Researcher: The target is a KaiB domain-containing protein from Pseudomonadota.

Its sequence: MSRSRNPDKASGTAATTVVVMRLYIAGSAPNSIQAIANLEAICREHLKGIHKLEIVDILEQPQRAMADGVLVTPSLTKVSPLPAANVVGNLNDKNKVLLALGIKGKVA

The starting minibinder: SIMRDFVRLSRKHLKLAEKGTPKAKKKQEKINKKFVKLQERLAKVRGHPIAVTDENVEDHTAFLKPFMKWIDENN

Predicted structure:
């Protein structure tokens, strides 16, 4: 089926999926600083030009933690494409982050 | 509920932060791991995949203090 010339499949191939993410941090805490650096590196290496990143400092907007269901920081949420996914911690394991975001397929 | 447990643990964590002793910090670290478990439970309820890259999340005092103040002011 990968060789199908169905026009419906062709339209899906023409669209680049943008990965929309939010990174929740707590000011300048050490793990927050590290998570920002790690995520920026991941985006540069694997998502250049196909991502949108919002950094949310819950020290400035504590209501965002409640509204978005964030119980720990640093915390990364993939908002789109669905399903939404969460990654907790300083994002020090690049492959684990990519797998959780659904960017790198891994045969289970 | 997950949120009731979170609020209860958050108040305990903040009281321990006021003490600042090594014993209090050890108890705070145990609570931090419980916060990670609560986040995992919430993700499962929502059907969201979740991964943990570092179980040593931030000392939650900086996060929890403004968060709990907001909750108290909006009740």
């Amino acid at each position: 089926m990968s060789r199908s010339r169905n026009p419906d499949k062709a339209s899906g191939t023409a669209a680049t999926t943008v990965v929309v993410m939010r990174l929740y941090i707590a000011g300048s805490a050490p793990n927050s600083i590290q998570a920002i650096a790690n995520l920026e590196a991941i985006c540069r290496e694997h998502l250049k030009g196909i991502h949108k990143l919002e950094i949310v400092d819950i020290l400035e907007q504590p209501q965002r933690a409640m509204a978005d269901g964030v119980l720990v920081t640093p915390s990364l949420t993939k908002v789109s494409p669905l399903p939404a996914a969460n990654v907790v911690g300083n994002l020090n394991d690049k492959n684990k982050v990519l797998l959780a975001l659904g960017i790198k397929g891994k045969v289970a | 509920s997950i949120m009731r447990d979170f609020v209860r643990l958050s108040r305990k964590h903040l009281k321990l932060a006021e003490k600042g002793t090594p014993k209090a910090k050890k108890k705070q670290e145990k609570i931090n791991k419980k916060f990670v478990k609560l986040q995992e439970r919430l993700a499962k309820v929502r059907g969201h995949p979740i991964a943990v890259t570092d179980e040593n999340v931030e000392d939650h005092t900086a996060f929890l203090k403004p968060f709990m103040k907001w909750i108290d002011e909006n009740n």

Modeller: All the structures and binding outcomes here are computed predictions, not measurements.

Researcher: How does the binder fare with H48→E/P66→A, in the loop before its strand and in its third helix?

Modeller: Predicted affinity increases over the start, making this candidate the incumbent. E48 keeps histidine's contact with target A84 and adds a hydrogen bond to target N86. A66 still touches target L59 but loses proline's contact with target P62. The new bond may help, as may alanine's better fit in a helix, but neither mutation can be credited alone.

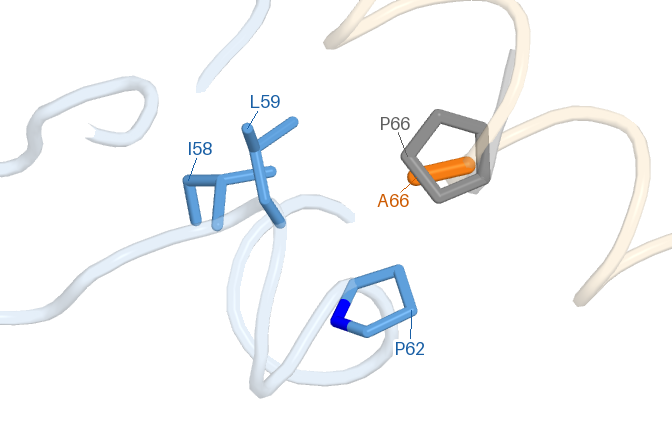
P66→A near target I58, L59 and P62, with the old side chain gray, the new one orange and target residues blue. The close-ups each come from a single predicted structure, whose polar contacts are dashed; the discussion ignores those that don't recur across predictions.

Researcher: What about A51→V, in the binder's strand?

Modeller: Computed binding is about the same, so A51 stays. Both residues pair with the backbone of target N86 and V88 and rest against target K96. Strand pairing uses main-chain atoms, which may be why the larger side chain adds nothing.

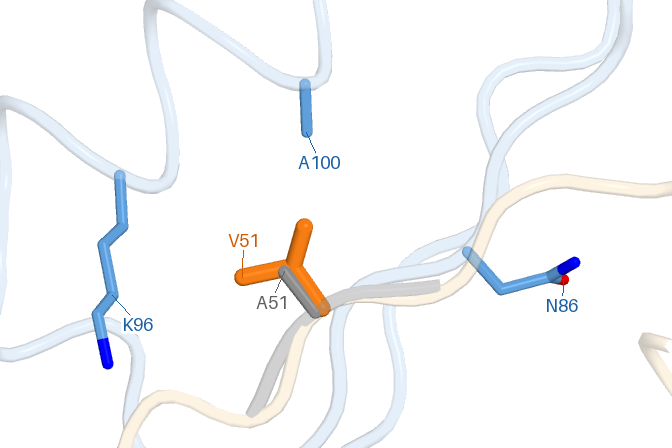
A51→V beside target N86, K96 and A100.

Researcher: And H60→Q, early in the third helix?

Modeller: The modelled interaction gets stronger, and Q60 joins the incumbent. Histidine touches target V72 and hydrogen-bonds to the backbone of target T73. Glutamine does both and also bonds to the backbone of target L71, while binder V57 comes against target V72. A flexible amide may suit this exposed backbone better than a rigid ring.

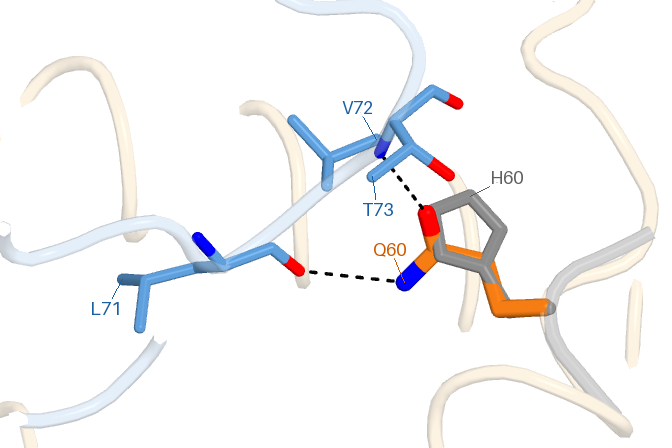
H60→Q with target L71, V72 and T73.

Researcher: What does I50→L/W70→S do, in the strand and third helix?

Modeller: The pair is disfavored by the calculation and is dropped. L50 keeps contact with target N86 and adds target V88. Tryptophan covers target P62, Q63 and M66, of which serine reaches only P62, and binder Q60 loses its bond to target L71. The cost could come from either mutation or from their combination.

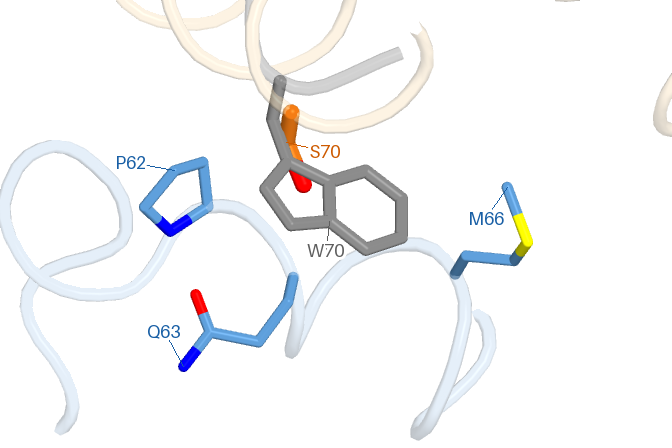
W70→S next to target P62, Q63 and M66.

Researcher: How about P49→Q/V52→Y, just before and within the strand?

Modeller: Predicted affinity holds level, and the incumbent stands. Q49 keeps proline's backbone pairing with target N86 and extends it to target A84. Y52 retains the backbone bond to target K96 and adds contact with target V88. These extra contacts bring no evident benefit.

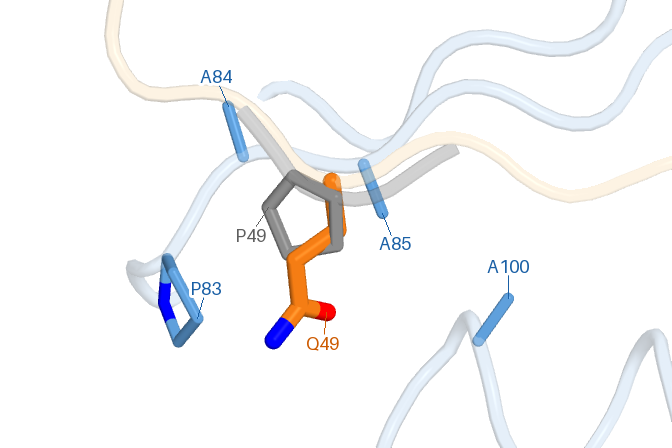
P49→Q near target P83, A84, A85 and A100.

Researcher: What happens with F35→I, in the second helix?

Modeller: The calculation has no clear preference, so F35 remains. Phenylalanine only grazes target L71 and V72, whereas isoleucine settles against that leucine. Meanwhile binder Q60 loses its bond to target L71, and binder F67 leaves target M66, so gains and losses may cancel.

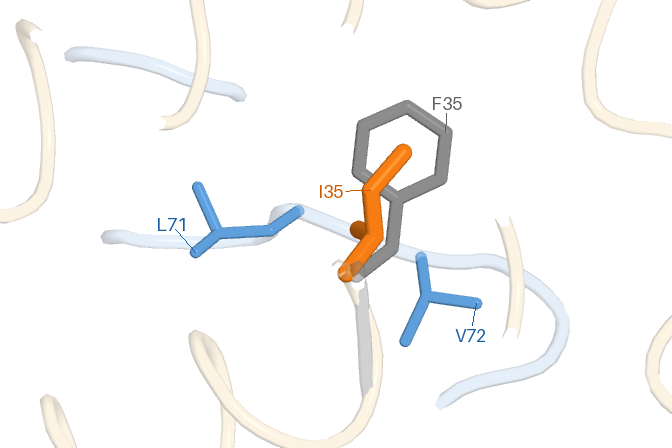
F35→I alongside target L71 and V72.

Researcher: And A66→S, in the third helix?

Modeller: Computed binding hardly moves, and alanine is kept. Serine preserves the contact with target L59 and adds a hydrogen bond to its backbone, while binder Q60's bond to target L71 disappears. A hydroxyl must give up water to make such a bond, which may leave little net gain.

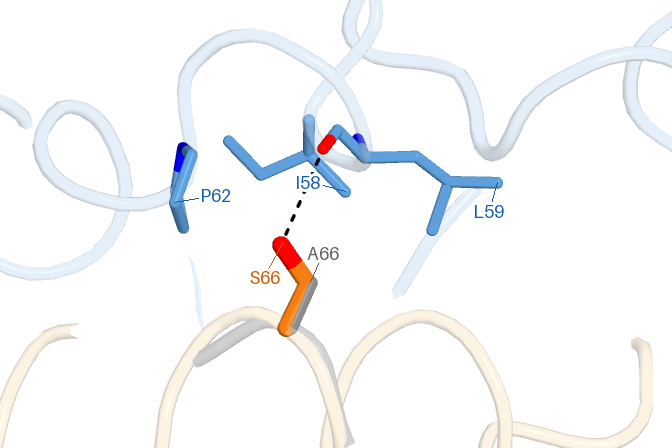
A66→S with target I58, L59 and P62.

Researcher: What comes of E58→S, near the beginning of that helix?

Modeller: It is computed to be neutral, so E58 stays. Glutamate lies against target N31, T73 and P74 and hydrogen-bonds to target S32 and T73. Serine replaces all that with a bond to target N31. The contacts do not explain why the loss is tolerated.

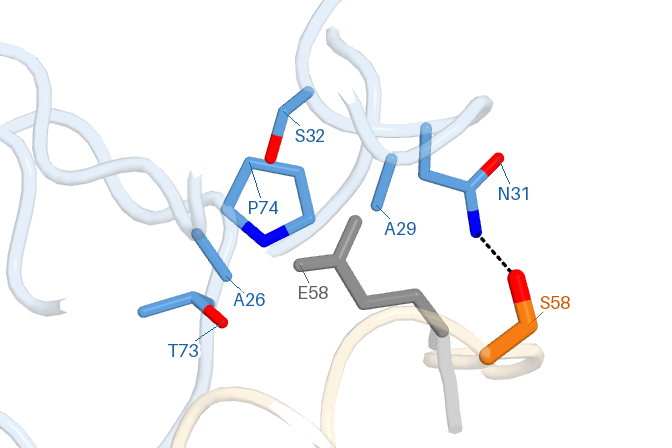
E58→S among target A26, A29, N31, S32, T73 and P74.

Researcher: How does F63→L, further along the helix, compare?

Modeller: Predicted affinity decreases, and the incumbent keeps F63. Its ring sits among target I58, A65, L71, V72 and T73, of which leucine reaches only I58 and V72. Binder W70 also loses contact with target P62. Since leucine is hydrophobic too, this largely nonpolar pocket probably needs the ring's size and flat shape.

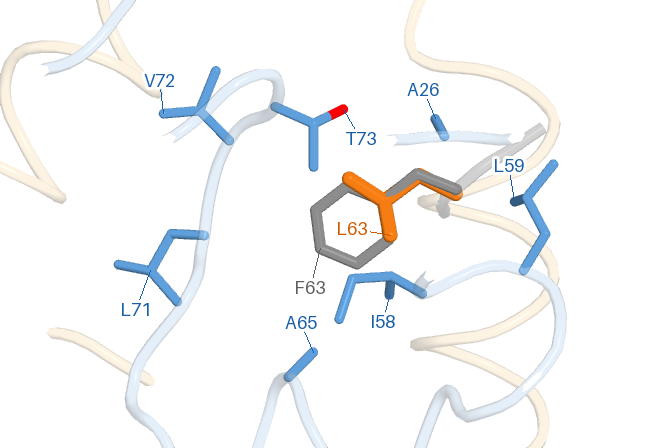
F63→L amid target A26, I58, L59, A65, L71, V72 and T73.

Researcher: What about N75→T, at the binder's C-terminus?

Modeller: The modelled interaction is essentially unchanged, and the mutation is set aside. Neither residue stays in touch with the target, so this exchange of polar side chains probably has little to act on.

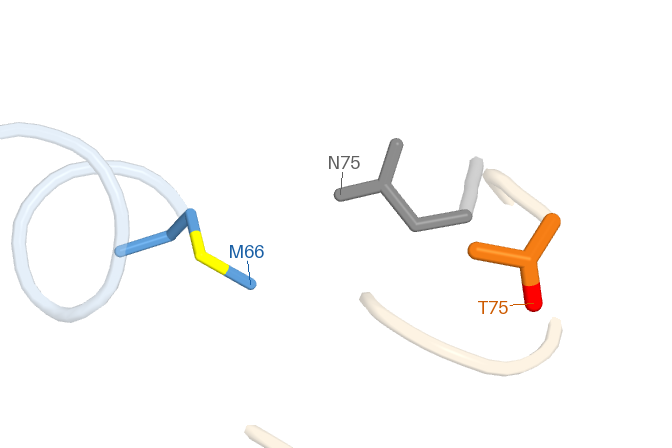
N75→T shown with target M66.

Researcher: And E55→T, in the loop after the strand?

Modeller: Computed binding goes up, and this candidate becomes the incumbent. Glutamate has no lasting contact, and threonine only brushes target N31, V72, V88 and G89. Nearby, however, binder T53 and D54 gain hydrogen bonds to the backbone of target N90. The backbone bond to target N31 passes from binder N56 to binder D54, while binder T53 leaves target D93 and binder V57 leaves target V72. Threonine may act indirectly, its short, branched side chain letting the loop settle differently.

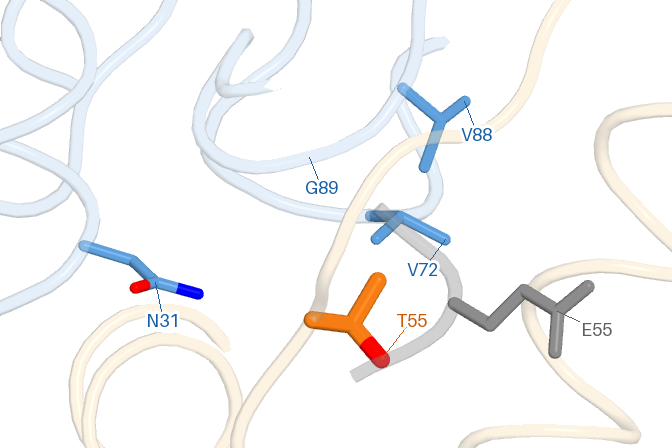
E55→T near target N31, V72, V88 and G89, with the old binder overlaid on the new pose.

Researcher: What does I2→V do in the first helix?

Modeller: Predicted affinity stays about level, so I2 is retained. Either side chain merely skims target L71, suggesting that the extra carbon matters little at this edge of the interface.

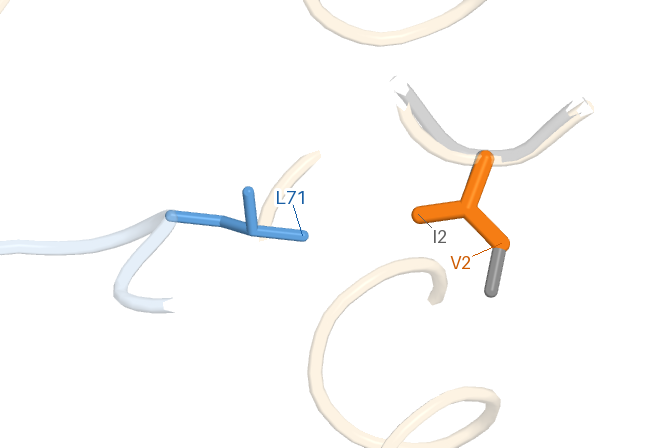
I2→V beside target L71.

Researcher: How does R46→V fare, toward the end of the second helix?

Modeller: It is neither favored nor disfavored by the calculation, and R46 remains. Arginine hydrogen-bonds to the backbone of target D68, while valine makes no persistent contact. Water may replace that bond at little cost.

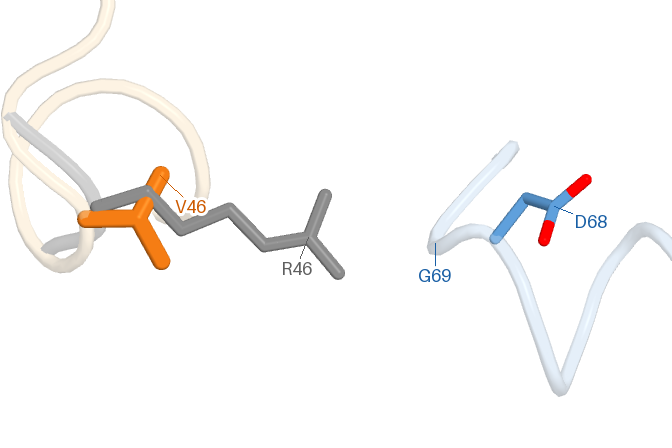
R46→V with target D68 and G69.

Researcher: What about N56→D/Q60→M, in the loop after the strand and in the third helix?

Modeller: The modelled interaction gets weaker, so neither is carried forward. D56 trades asparagine's contact with target N31 for a bond to it through the binder's backbone. M60 touches target V72 but lacks glutamine's bonds to the backbone of target L71 and T73. Binder D54 also loses its bonds to target N31, N90 and N92. Removing the amide at position 60 is a plausible cause, but the new charge at 56 could also unsettle the loop.

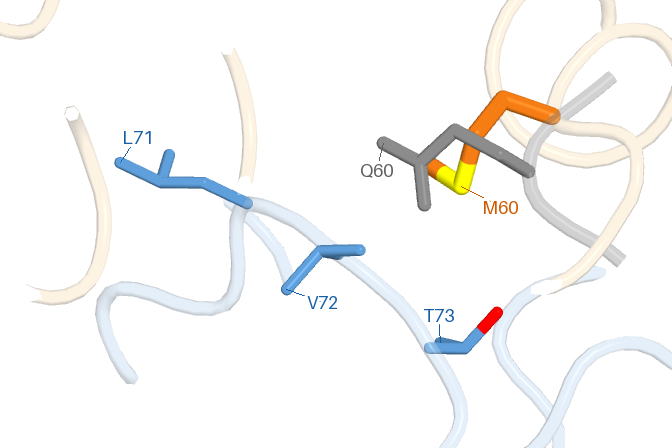
Q60→M next to target L71, V72 and T73.

Researcher: And F67→V, in the third helix?

Modeller: Computed binding is much the same, leaving the incumbent in place. Phenylalanine spans target A65 and M66, and valine reaches only the former. Binder F6 and I71 both come into contact with target M66, possibly making up for the missing ring.

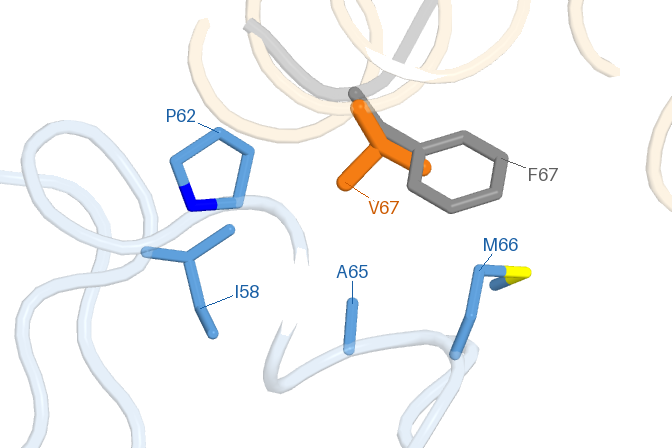
F67→V near target I58, P62, A65 and M66.

Researcher: What happens with W70→T, a turn further along?

Modeller: There is no clear change in predicted affinity, and W70 stays. Threonine keeps target P62 but gives up target Q63 and M66, while binder A51 gains target V87 and binder A62 gains target L59. Serine loses the same contacts in I50→L/W70→S, so that loss alone seems insufficient to explain the pair's result.

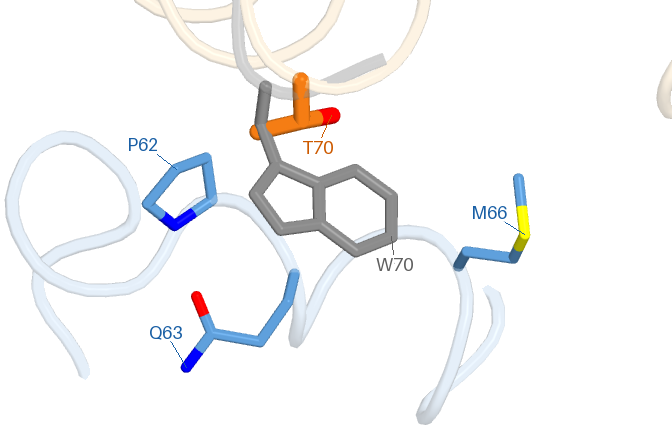
W70→T alongside target P62, Q63 and M66.

Researcher: How about its neighbor, I71→Y?

Modeller: The calculation rates it level with the incumbent, which keeps I71. Tyrosine rests against target M66, which isoleucine scarcely reaches. Binder F67 and W70 already cover that methionine, so more coverage may be redundant.

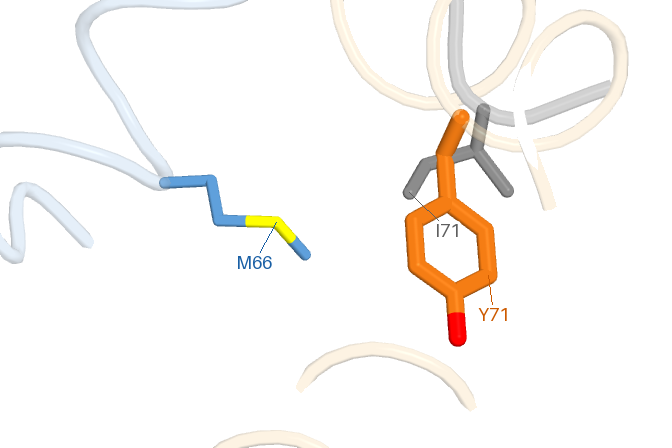
I71→Y beside target M66.

Researcher: What does F6→Y do in the first helix?

Modeller: The modelled interaction is about as strong as before, so F6 is kept. Both rings lean on target L71, and tyrosine adds a hydrogen bond to its backbone. Binder D59 loses a backbone bond to target T73, perhaps offsetting the gain.

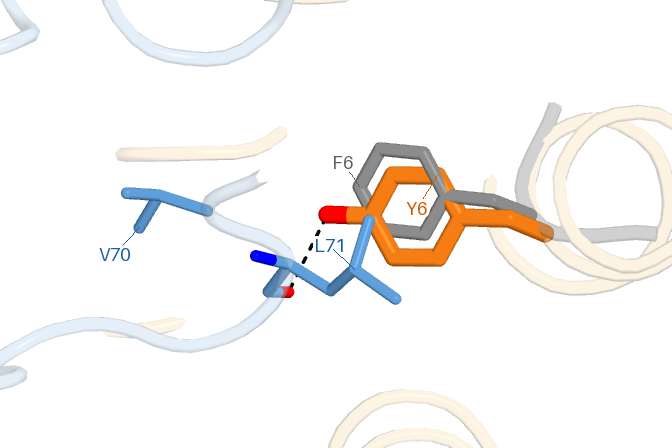
F6→Y with target V70 and L71.

Researcher: And F67→V/W70→Y, together in the third helix?

Modeller: The combination is computed to be neutral and is not adopted. V67 now touches target M66 but not target A65, and Y70 preserves tryptophan's contacts with target P62, Q63 and M66. Binder F6 and I71 again close in on target M66, suggesting that this surface accepts several hydrophobic arrangements.

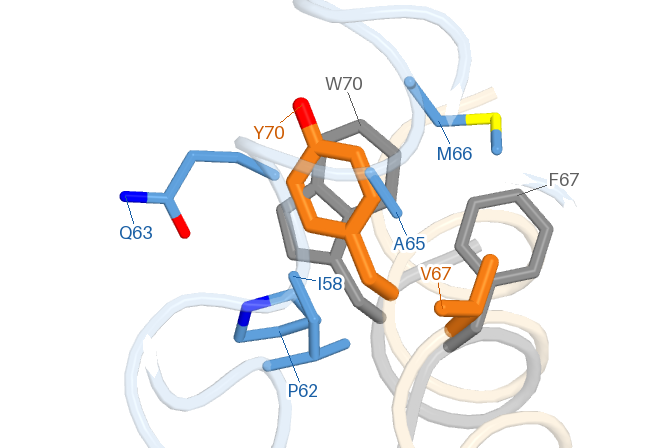
F67→V/W70→Y near target I58, P62, Q63, A65 and M66.

Researcher: Which candidate is best overall?

Modeller: The incumbent carrying H48→E/E55→T/H60→Q/P66→A, which the calculation favors over the start by a large margin, with a confidently predicted interface.

Its sequence: SIMRDFVRLSRKHLKLAEKGTPKAKKKQEKINKKFVKLQERLAKVRGEPIAVTDTNVEDQTAFLKAFMKWIDENN

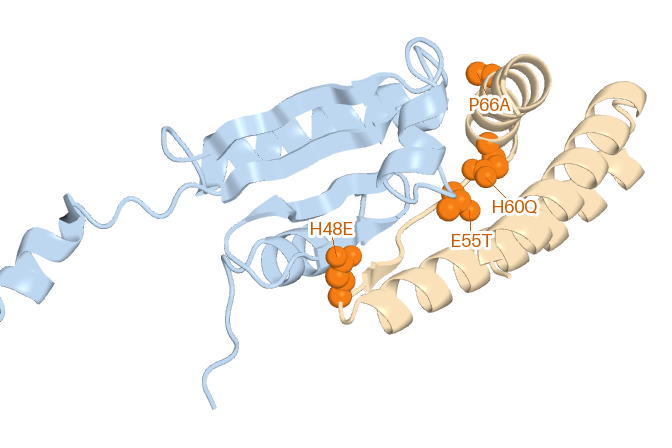
The whole final complex, with the target pale blue, the binder pale orange and side chains that differ from the start as orange spheres.

Researcher: What does this target want from a binder?

Modeller: The predictions favor an aromatic ring at binder position 63, in the pocket around target I58, A65 and L71, and glutamine at 60, bonding to the backbone of target L71 and T73. Binder residues 49 to 53 pair with target N86 and V88 through the main chain, and the larger side chains tried there bring no predicted gain. Threonine is preferred to glutamate at binder position 55, apparently helping its loop meet target N90. Binder E48 and A66 are favored as a pair. In the final model, binder D59 occupies the site by target N31 and S32 that binder E58 holds at the start, though E58→S suggests an acid there may be optional.

The predictions argue against leucine at binder position 63 and against the pairs N56→D/Q60→M and I50→L/W70→S. Binder positions 46, 67 and 70 each tolerate a smaller residue, and extra contacts at the rim, as with binder Y6 or Y71, do not by themselves raise computed binding.